# Nanobody substitutions against a bacterial DUF86 protein

The target is a bacterial DUF86 domain-containing protein, and the site is a largely helical surface near its C-terminal end. The binder is a nanobody, numbered sequentially along its chain.

Target sequence: MQRKTAKYLEDIREAAAAIREFVSGRSLADYRCDAMMRSAVERKFEIIGEAVRRIAAHDPETAARIGDQGRIISFRNVLIHGYDLIDDDEVWRVIHDHLPQLESDIGELLSGK

Starting nanobody: DVQLVESGGGLVQPGGSLRLSCAASGRITSDTSFGWFRQAPGKAREFVVAISFSGKTVDAVSLEGRFTISRDNAKNTVYLQINSLRPEDTAVYYCASSEVFLVAELFSADNVDYWGQGTLVTVSS

A model of the two together, with the target as the first chain:
């Protein structure tokens, strides 16, 4: 694994952990009502998507082991370019249904497995 | 894999209405969004409308709300209701599916995972 790739993987892990902390103990109703929390979560997903995009560009063999890489990059594109198209419930679903698999994939890559 | 089969195309009069159906089979999950695209002769395939598993929809603003998507998750069937048909709506209409995080990602055809064969809609003039 290239040294830059390991850095990007660590950035993803840190951003995912931040999302977990931001939403800890919160409900979907809380998320809908808290613009600061939503902005923080969205920014961390933008960081995740950019880091995945960089890995895909220069270390495609590692990127292939991130099961959701294409969806993560495409999701980031809407967060940045389509601010009026972001549905809060869909983002909440990503946190709970898809973030855990991303964290698992990143953890495996960082452990060398 | 997902298979998509469109039906309901045909010849219609200007101002009329048409309902297209798309029968979906294969691996349909709660992550699967569906959309409709169309391609007029000599033009690029363009986005029309999309719907998520939960029923969230997005549509092309230029189509002025004349196109409504719906889905029946029990039957794995997607519908396109086209109202106030105009001659410029003449095109092959394609059903599309993709596992995207936001339904709005389907604005780009590059994000489509599976396409149907298409059904021709002709609006007489």
């Amino acid at each position: 694994m290239q040294r830059k790739t390991a850095k990007y993987l660590e950035d993803i892990r840190e951003a995912a952990a931040a999302i977990r902390e931001f939403v800890s103990g919160r409900s979907l109703a809380d998320y809908r009502c808290d613009a600061m929390m939503r902005s923080a979560v969205e920014r961390k997903f933008e960081i995740i998507g950019e880091a995945v995009r960089r890995i895909a560009a220069h270390d495609p063999e590692t990127a292939a082991r991130i099961g959701d890489q294409g969806r993560i990059i495409s999701f980031r594109n809407v967060l940045i370019h389509g601010y009026d198209l972001i549905d809060d419930d869909e983002v909440w679903r990503v946190i709970h249904d898809h973030l855990p698999q991303l964290e698992s994939d990143i953890g495996e890559l960082l452990s060398g497995k | 894999d997902v298979q998509l089969v469109e039906s309901g195309g045909g010849l219609v009069q200007p101002g009329g209405s048409l309902r297209l159906s798309c029968a979906a089979s294969g691996r349909i999950t709660s992550d699967t969004s569906f959309g409709w695209f169309r391609q007029a002769p000599g033009k690029a395939r363009e986005f029309v409308v999309a719907i998520s598993f939960s029923g969230k929809t997005v549509d092309a603003v230029s189509l002025e709300g004349r196109f409504t998507i719906s889905r029946d998750n029990a039957k794995n069937t997607v519908y396109l209701q086209i109202n106030s048909l105009r001659p410029e709506d003449t095109a092959v209409y394609y059903c599309a599916s993709s596992e995207v995080f936001l339904v709005a990602e389907l604005f780009s055809a590059d994000n489509v995972d599976y396409w149907g064969q298409g059904t021709l809609v002709t609006v007489s003039s």

On the target, the site combines nonpolar I72, F75, V78, L85 and V94 with basic R71 and R93, acidic D68, D87, E90 and D97, and polar S74 and H98.

All structures and outcomes here are model predictions, untested by experiment. Each variant is built on and compared with the current lead, initially the starting nanobody, and its substitutions carry forward only if it takes the lead. Substitutions are always in the binder.

## CDR3 and the target's helices

Problem: Do V100→Y and F101→S leave predicted affinity intact?

Solution: No, predicted affinity drops sharply, and the model cannot place the binder reliably. In CDR3, V100 only grazes target R71, but F101 nestles among D68, R71, I72, F75, V94 and H98. Serine probably cannot fill that pocket, though tyrosine may also contribute to the loss.

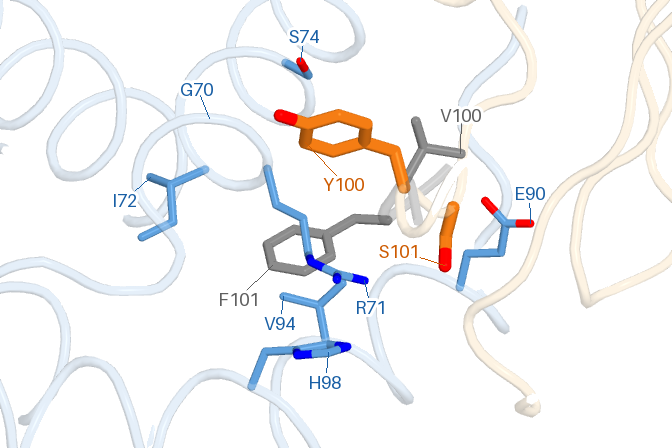
V100→Y and F101→S near target R71, I72 and V94, with old side chains gray, new ones orange and target residues blue. Here and below, any dashes link polar atoms that lie close in one sampled model; the discussion ignores those that don't recur across predictions.

Problem: I'm curious whether D31→N with E105→Q leaves the target bound more firmly in the model.

Solution: Yes, it is predicted to bind more firmly, and this becomes the current lead. In CDR1, N31 gives up aspartate's salt bridges to target R71 and R93 and its hydrogen bond to H98, and instead hydrogen-bonds to R93. Q105 still bonds to target S74, trades a bond to the F75 backbone for one to the R71 backbone, and leaves V78.

Binder E99 and D113 now engage R71 through a backbone hydrogen bond and a salt bridge, respectively, while binder K56 loses its salt bridge to D87. The reorganisation around R71 may explain the gain.

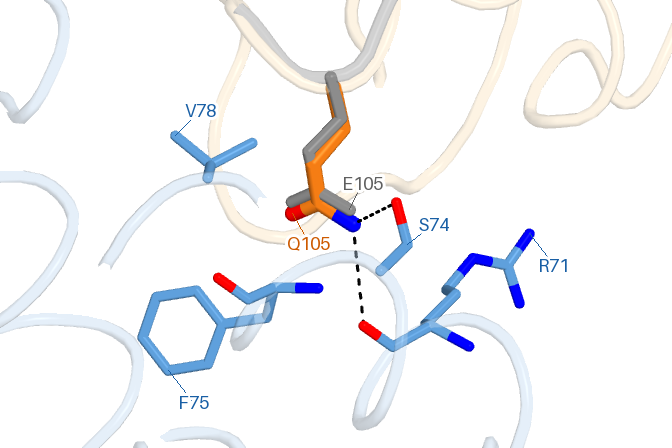
E105→Q beside target R71, S74, F75 and V78.

Problem: Tag the K56→P, F101→G variant as predicted better, worse or tie.

Solution: Worse, by far, with no dependable binding mode. Glycine removes the ring from the pocket, while proline removes the CDR2 lysine resting against target D87 and restricts the backbone. Either could be costly.

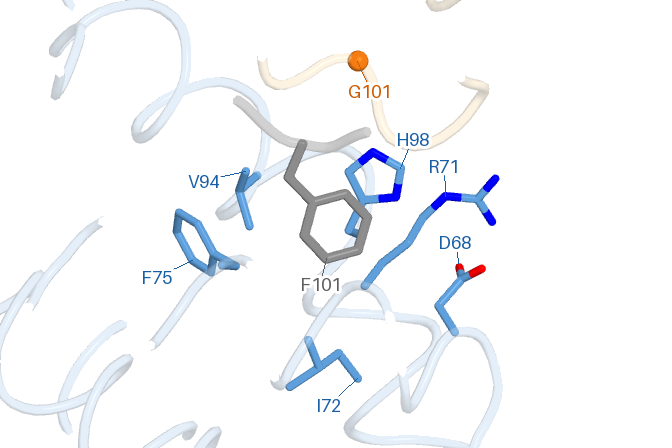
F101→G, laid onto the earlier design's pose, with target R71, I72, F75 and V94.

Problem: Would you expect S52→Y and L102→Y to destabilise the complex?

Solution: Yes, it is likely much less stable, and its geometry is uncertain. Binder S52 brushes target E90, and L102 fits against F75, V78 and E90. Bulky rings may crowd this shared space.

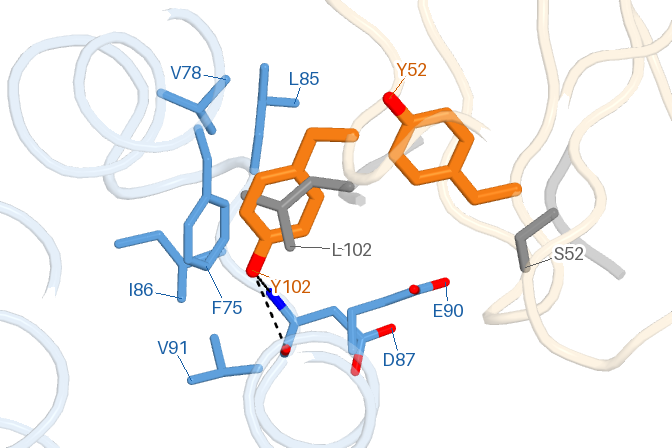
S52→Y and L102→Y near target F75, V78 and E90.

## Around target E90 and R71

Problem: Does predicted affinity survive S52→K and E99→W?

Solution: No, it falls steeply in the model, and no convincing complex forms. Lysine could in principle pair with target E90 but may be too long here. Binder E99 bonds to R71 through its backbone, which a large indole might displace.

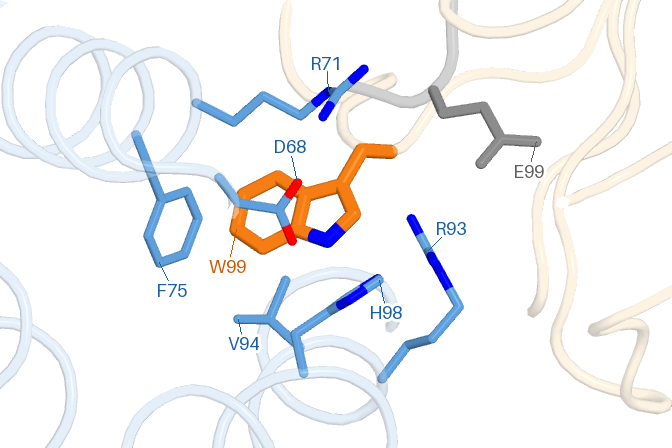
E99→W near target R71, R93 and H98.

Problem: I'd appreciate your insight: do N31→K and F101→H give a firmer predicted hold than the current lead?

Solution: No, the predicted hold is much weaker. K31 lies against target H98 and loses the hydrogen bond to R93, whose positive charge may repel it. The smaller, more polar H101 keeps F75, V94 and H98 but no longer reaches D68, R71 or I72.

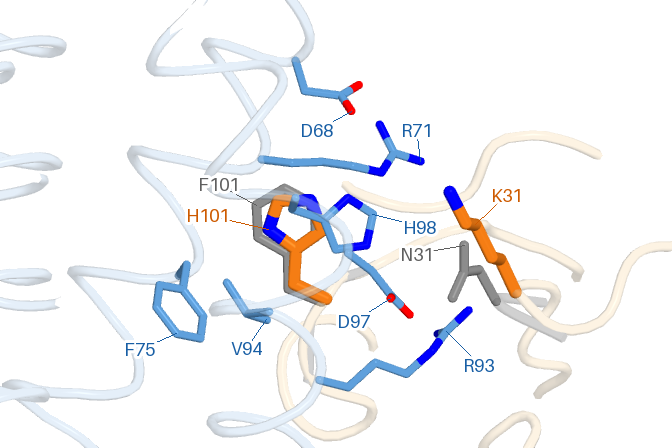
N31→K and F101→H near target F75, R93, V94 and H98.

Problem: Is the E99→A, L102→E variant predicted to be better, worse or a tie?

Solution: Much worse, and the binder finds no trustworthy position. Glutamate replaces a leucine lying against nonpolar target F75 and V78 and brings negative charge toward E90, a plausible mismatch. Alanine could retain the backbone bond to R71, but its effect is unresolved.

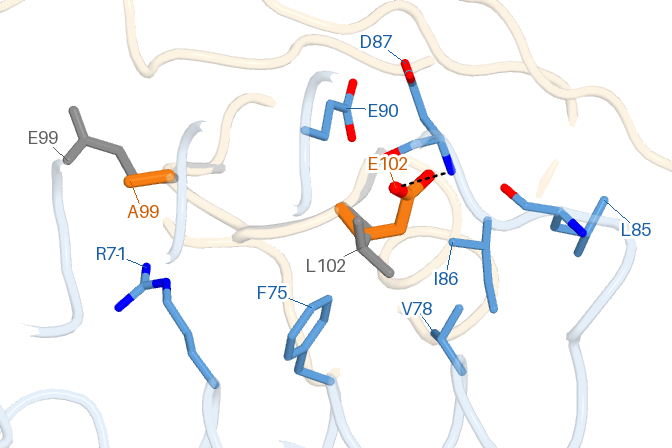
E99→A and L102→E with target R71, F75, V78 and E90.

## The L85 edge and the F75 pocket

Problem: Would you expect K56→R with A104→P to destabilise the complex?

Solution: Yes, severe destabilisation is predicted, with no well-defined docking. Arginine preserves the positive charge beside target D87. Proline replaces an alanine touching L85 and removes a backbone NH, so distortion of CDR3 is one possible cause.

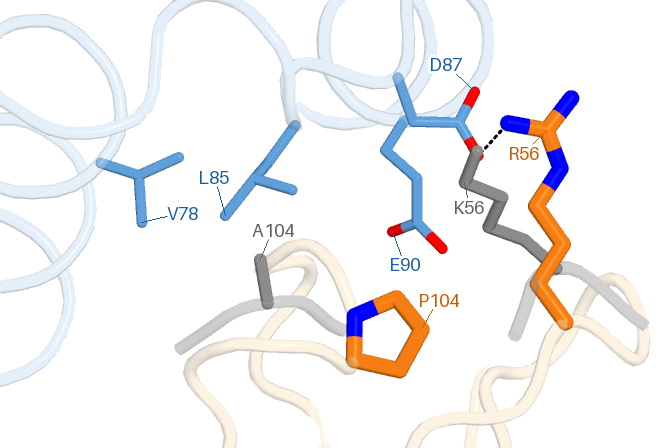
K56→R and A104→P near target L85 and D87.

Problem: Do E99→D and F101→Y leave predicted affinity intact?

Solution: Yes, predicted affinity is about the same, so the current lead stays. D99 keeps the backbone bond to target R71. Y101 preserves phenylalanine's pocket contacts, and its hydroxyl adds a hydrogen bond to D68, without a net gain for the pair.

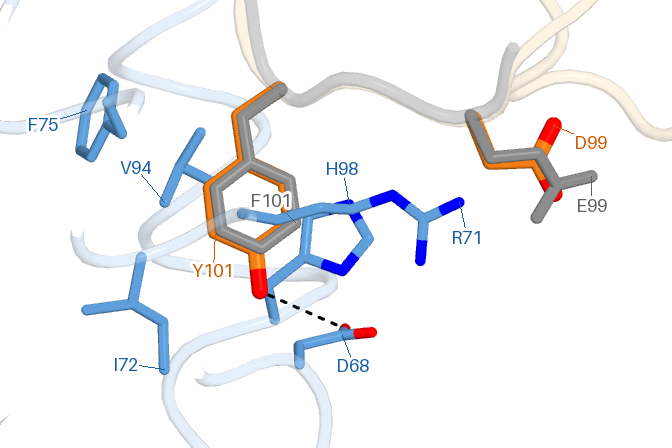
E99→D and F101→Y with target D68, R71, F75 and V94.

## The flanks of CDR3

Problem: I'm curious whether S30→Q and V100→Y tighten binding in the model.

Solution: No, modelled binding is far looser. In CDR1, S30 hydrogen-bonds to target R93 through both backbone and side chain, whereas Q30 only skims R93 and D97. Y100 gains contact with R71 and S74, which may not repay the lost bonds or may itself disturb the fit.

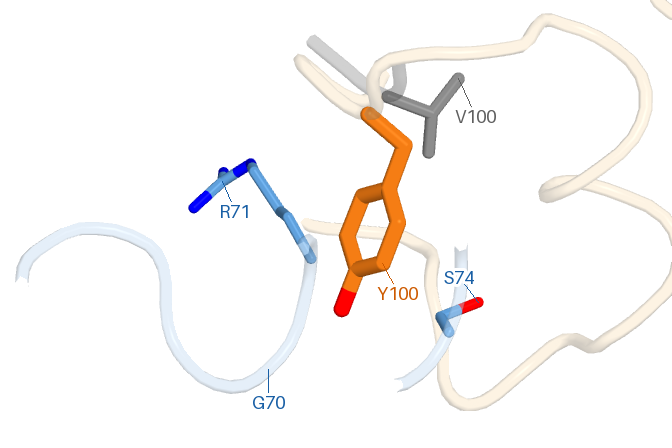
V100→Y beside target G70, R71 and S74.

Problem: Tag the prediction for S52→A with S98→D: better, worse or tie.

Solution: Worse, by a wide margin. A52 grazes target E90 as serine does. D98 turns a marginal contact with R71 into a salt bridge, and binder A104 gains contact with V78. These contacts do not explain the loss.

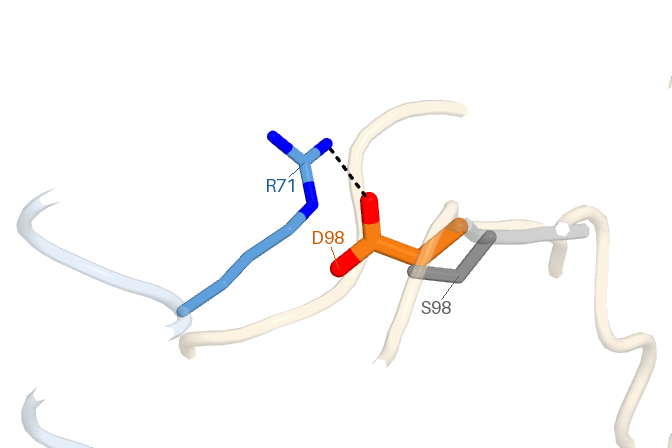
S98→D beside target R71.

Problem: Would you expect S98→E and F107→N to destabilise the complex?

Solution: Yes, it is likely destabilised greatly, and the model settles on no clear arrangement. Asparagine removes the ring covering target L85, probably sacrificing hydrophobic contact. Glutamate complements the charge of R71 but may not fit where serine sits.

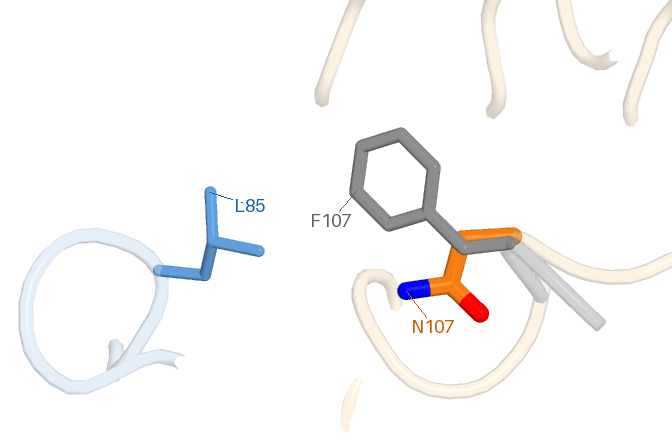
F107→N beside target L85.

Problem: Is predicted affinity preserved with S98→R and F101→I?

Solution: No, predicted affinity plunges, and placement is unreliable. Arginine brings positive charge toward target R71. Isoleucine is hydrophobic, but its branched shape may be a poor replacement for a flat ring in the pocket.

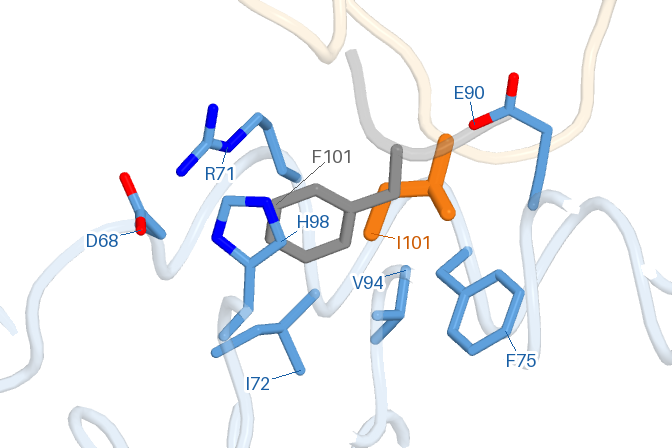
F101→I among target R71, I72, F75 and V94.

## CDR1, CDR2 and the D87–R93 stretch

Problem: I'd value your view on whether N31→Y and S54→N hold the target more firmly in the model.

Solution: Yes, the predicted hold is firmer, making this the current lead. Y31 replaces a hydrogen bond to target R93 with packing against it, as often suits a ring beside arginine. In CDR2, S54 has no persistent target contact, while the longer N54 hydrogen-bonds to D87. Binder A104 also reaches V78. Either substitution, or both, could account for the gain.

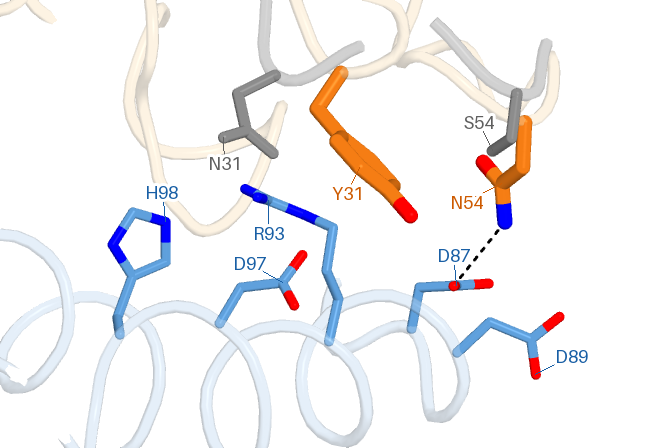
N31→Y and S54→N near target D87, R93 and D97.

Problem: Tag the F53→Y, V100→L variant as predicted better, worse or tie.

Solution: Worse, and substantially so. Y53 keeps phenylalanine's contact with target R93 but loses E90, and L100 merely brushes R71. Binder Y31 gains packing and a hydrogen bond with D97, but N54 loses its bond to D87. The changes suggest that CDR2 shifts away from the acidic residues.

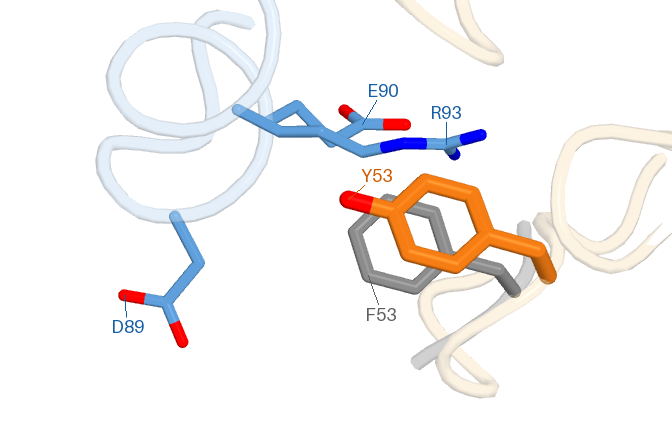
F53→Y near target D89, E90 and R93.

Problem: Would you expect F53→Y with F101→W to destabilise the complex?

Solution: No, it is likely stabilised, and this becomes the current lead. Here Y53 lies against both target E90 and R93. W101 keeps the pocket contacts and reaches D68, which F101 no longer touches in the previous lead. Binder S52 gains a hydrogen bond to E90, and Q105 regains V78.

Since Y53 also appears in the preceding variant, fuller pocket filling by tryptophan is a plausible explanation, though neither substitution is tested alone.

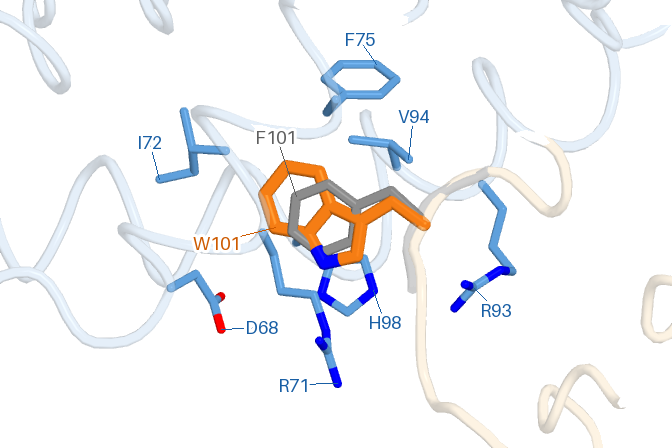
F101→W among target D68, R71, I72, F75, V94 and H98.

Problem: Do N54→D and W101→Y leave predicted affinity intact?

Solution: No, predicted affinity drops heavily. Y101 retains the pocket contacts and hydrogen-bonds to target D68, but D54 loses the bond to D87. Binder S52, Y53 and V103 all lose contacts with E90, while Y31 gains contacts with D97 and H98. Repulsion between D54 and the acidic patch may be responsible, although the smaller ring could contribute.

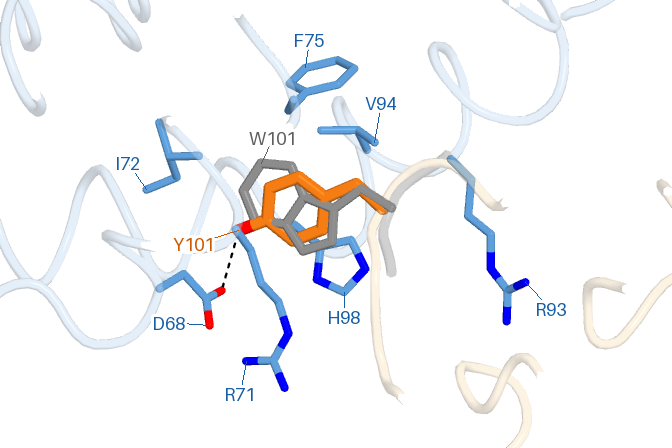
W101→Y with target D68, R71, F75 and V94.

Problem: I'm curious whether K56→R and L102→K give firmer predicted binding than the current lead.

Solution: No, predicted binding is far weaker, with no credible docked structure. Arginine keeps the charge near target D87, and lysine might pair with E90, but it also brings charge against F75 and V78. That probably disrupts a hydrophobic fit, though R56 is not cleared, since both variants carrying it fare badly.

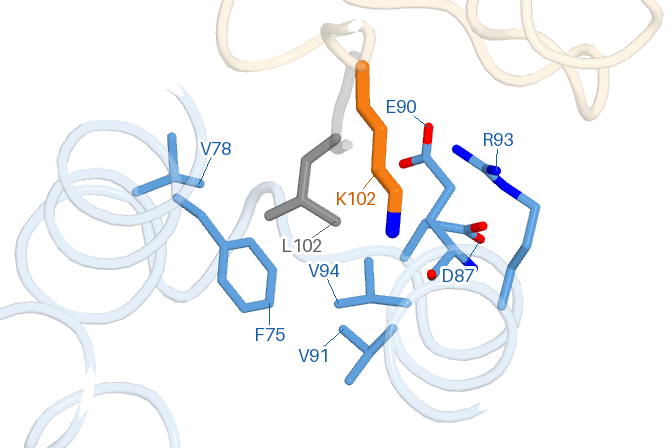
L102→K, laid onto the earlier design's pose, near target F75, V78 and E90.

## What this target wants from a binder

The best design carries D31→Y, F53→Y, S54→N, F101→W and E105→Q. It is predicted to bind far better than the starting nanobody, with a confidently modelled interface.

Final nanobody: DVQLVESGGGLVQPGGSLRLSCAASGRITSYTSFGWFRQAPGKAREFVVAISYNGKTVDAVSLEGRFTISRDNAKNTVYLQINSLRPEDTAVYYCASSEVWLVAQLFSADNVDYWGQGTLVTVSS

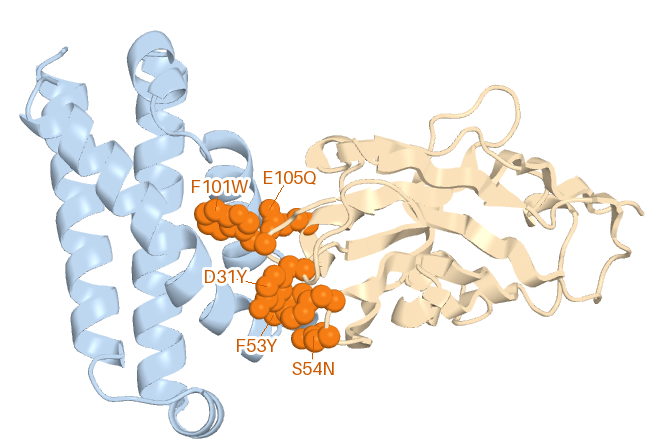
The whole final complex, with the target pale blue, the binder pale orange and side chains that differ from the start as orange spheres.

Because substitutions come in pairs, preferences at single positions are inferences. The predictions favor a large aromatic at binder position 101, filling the target pocket around I72, F75 and V94. Tryptophan appears in the best design, and phenylalanine and tyrosine also fit. Beside it, they favor L102, A104 and F107 covering the nonpolar F75, V78 and L85 surface.

Around this core, the predictions favor rings at binder positions 31 and 53 against target R93, small serines at 30 and 52 bonding to R93 and E90, and neutral amides at 54 and 105 bonding to D87 and S74. Backbone bonds from binder E99 and V103 engage target R71 and E90, supported by D113 pairing with R71, N111 bonding to S74 and K56 resting against D87.

The predictions disfavor variants with small or nonaromatic residues at binder position 101, charge or a bulky ring at 102, aspartate at 54, charge at 98, larger residues at 100, or proline at 56 or 104. An added salt bridge or hydrogen bond is no guarantee of better predicted binding.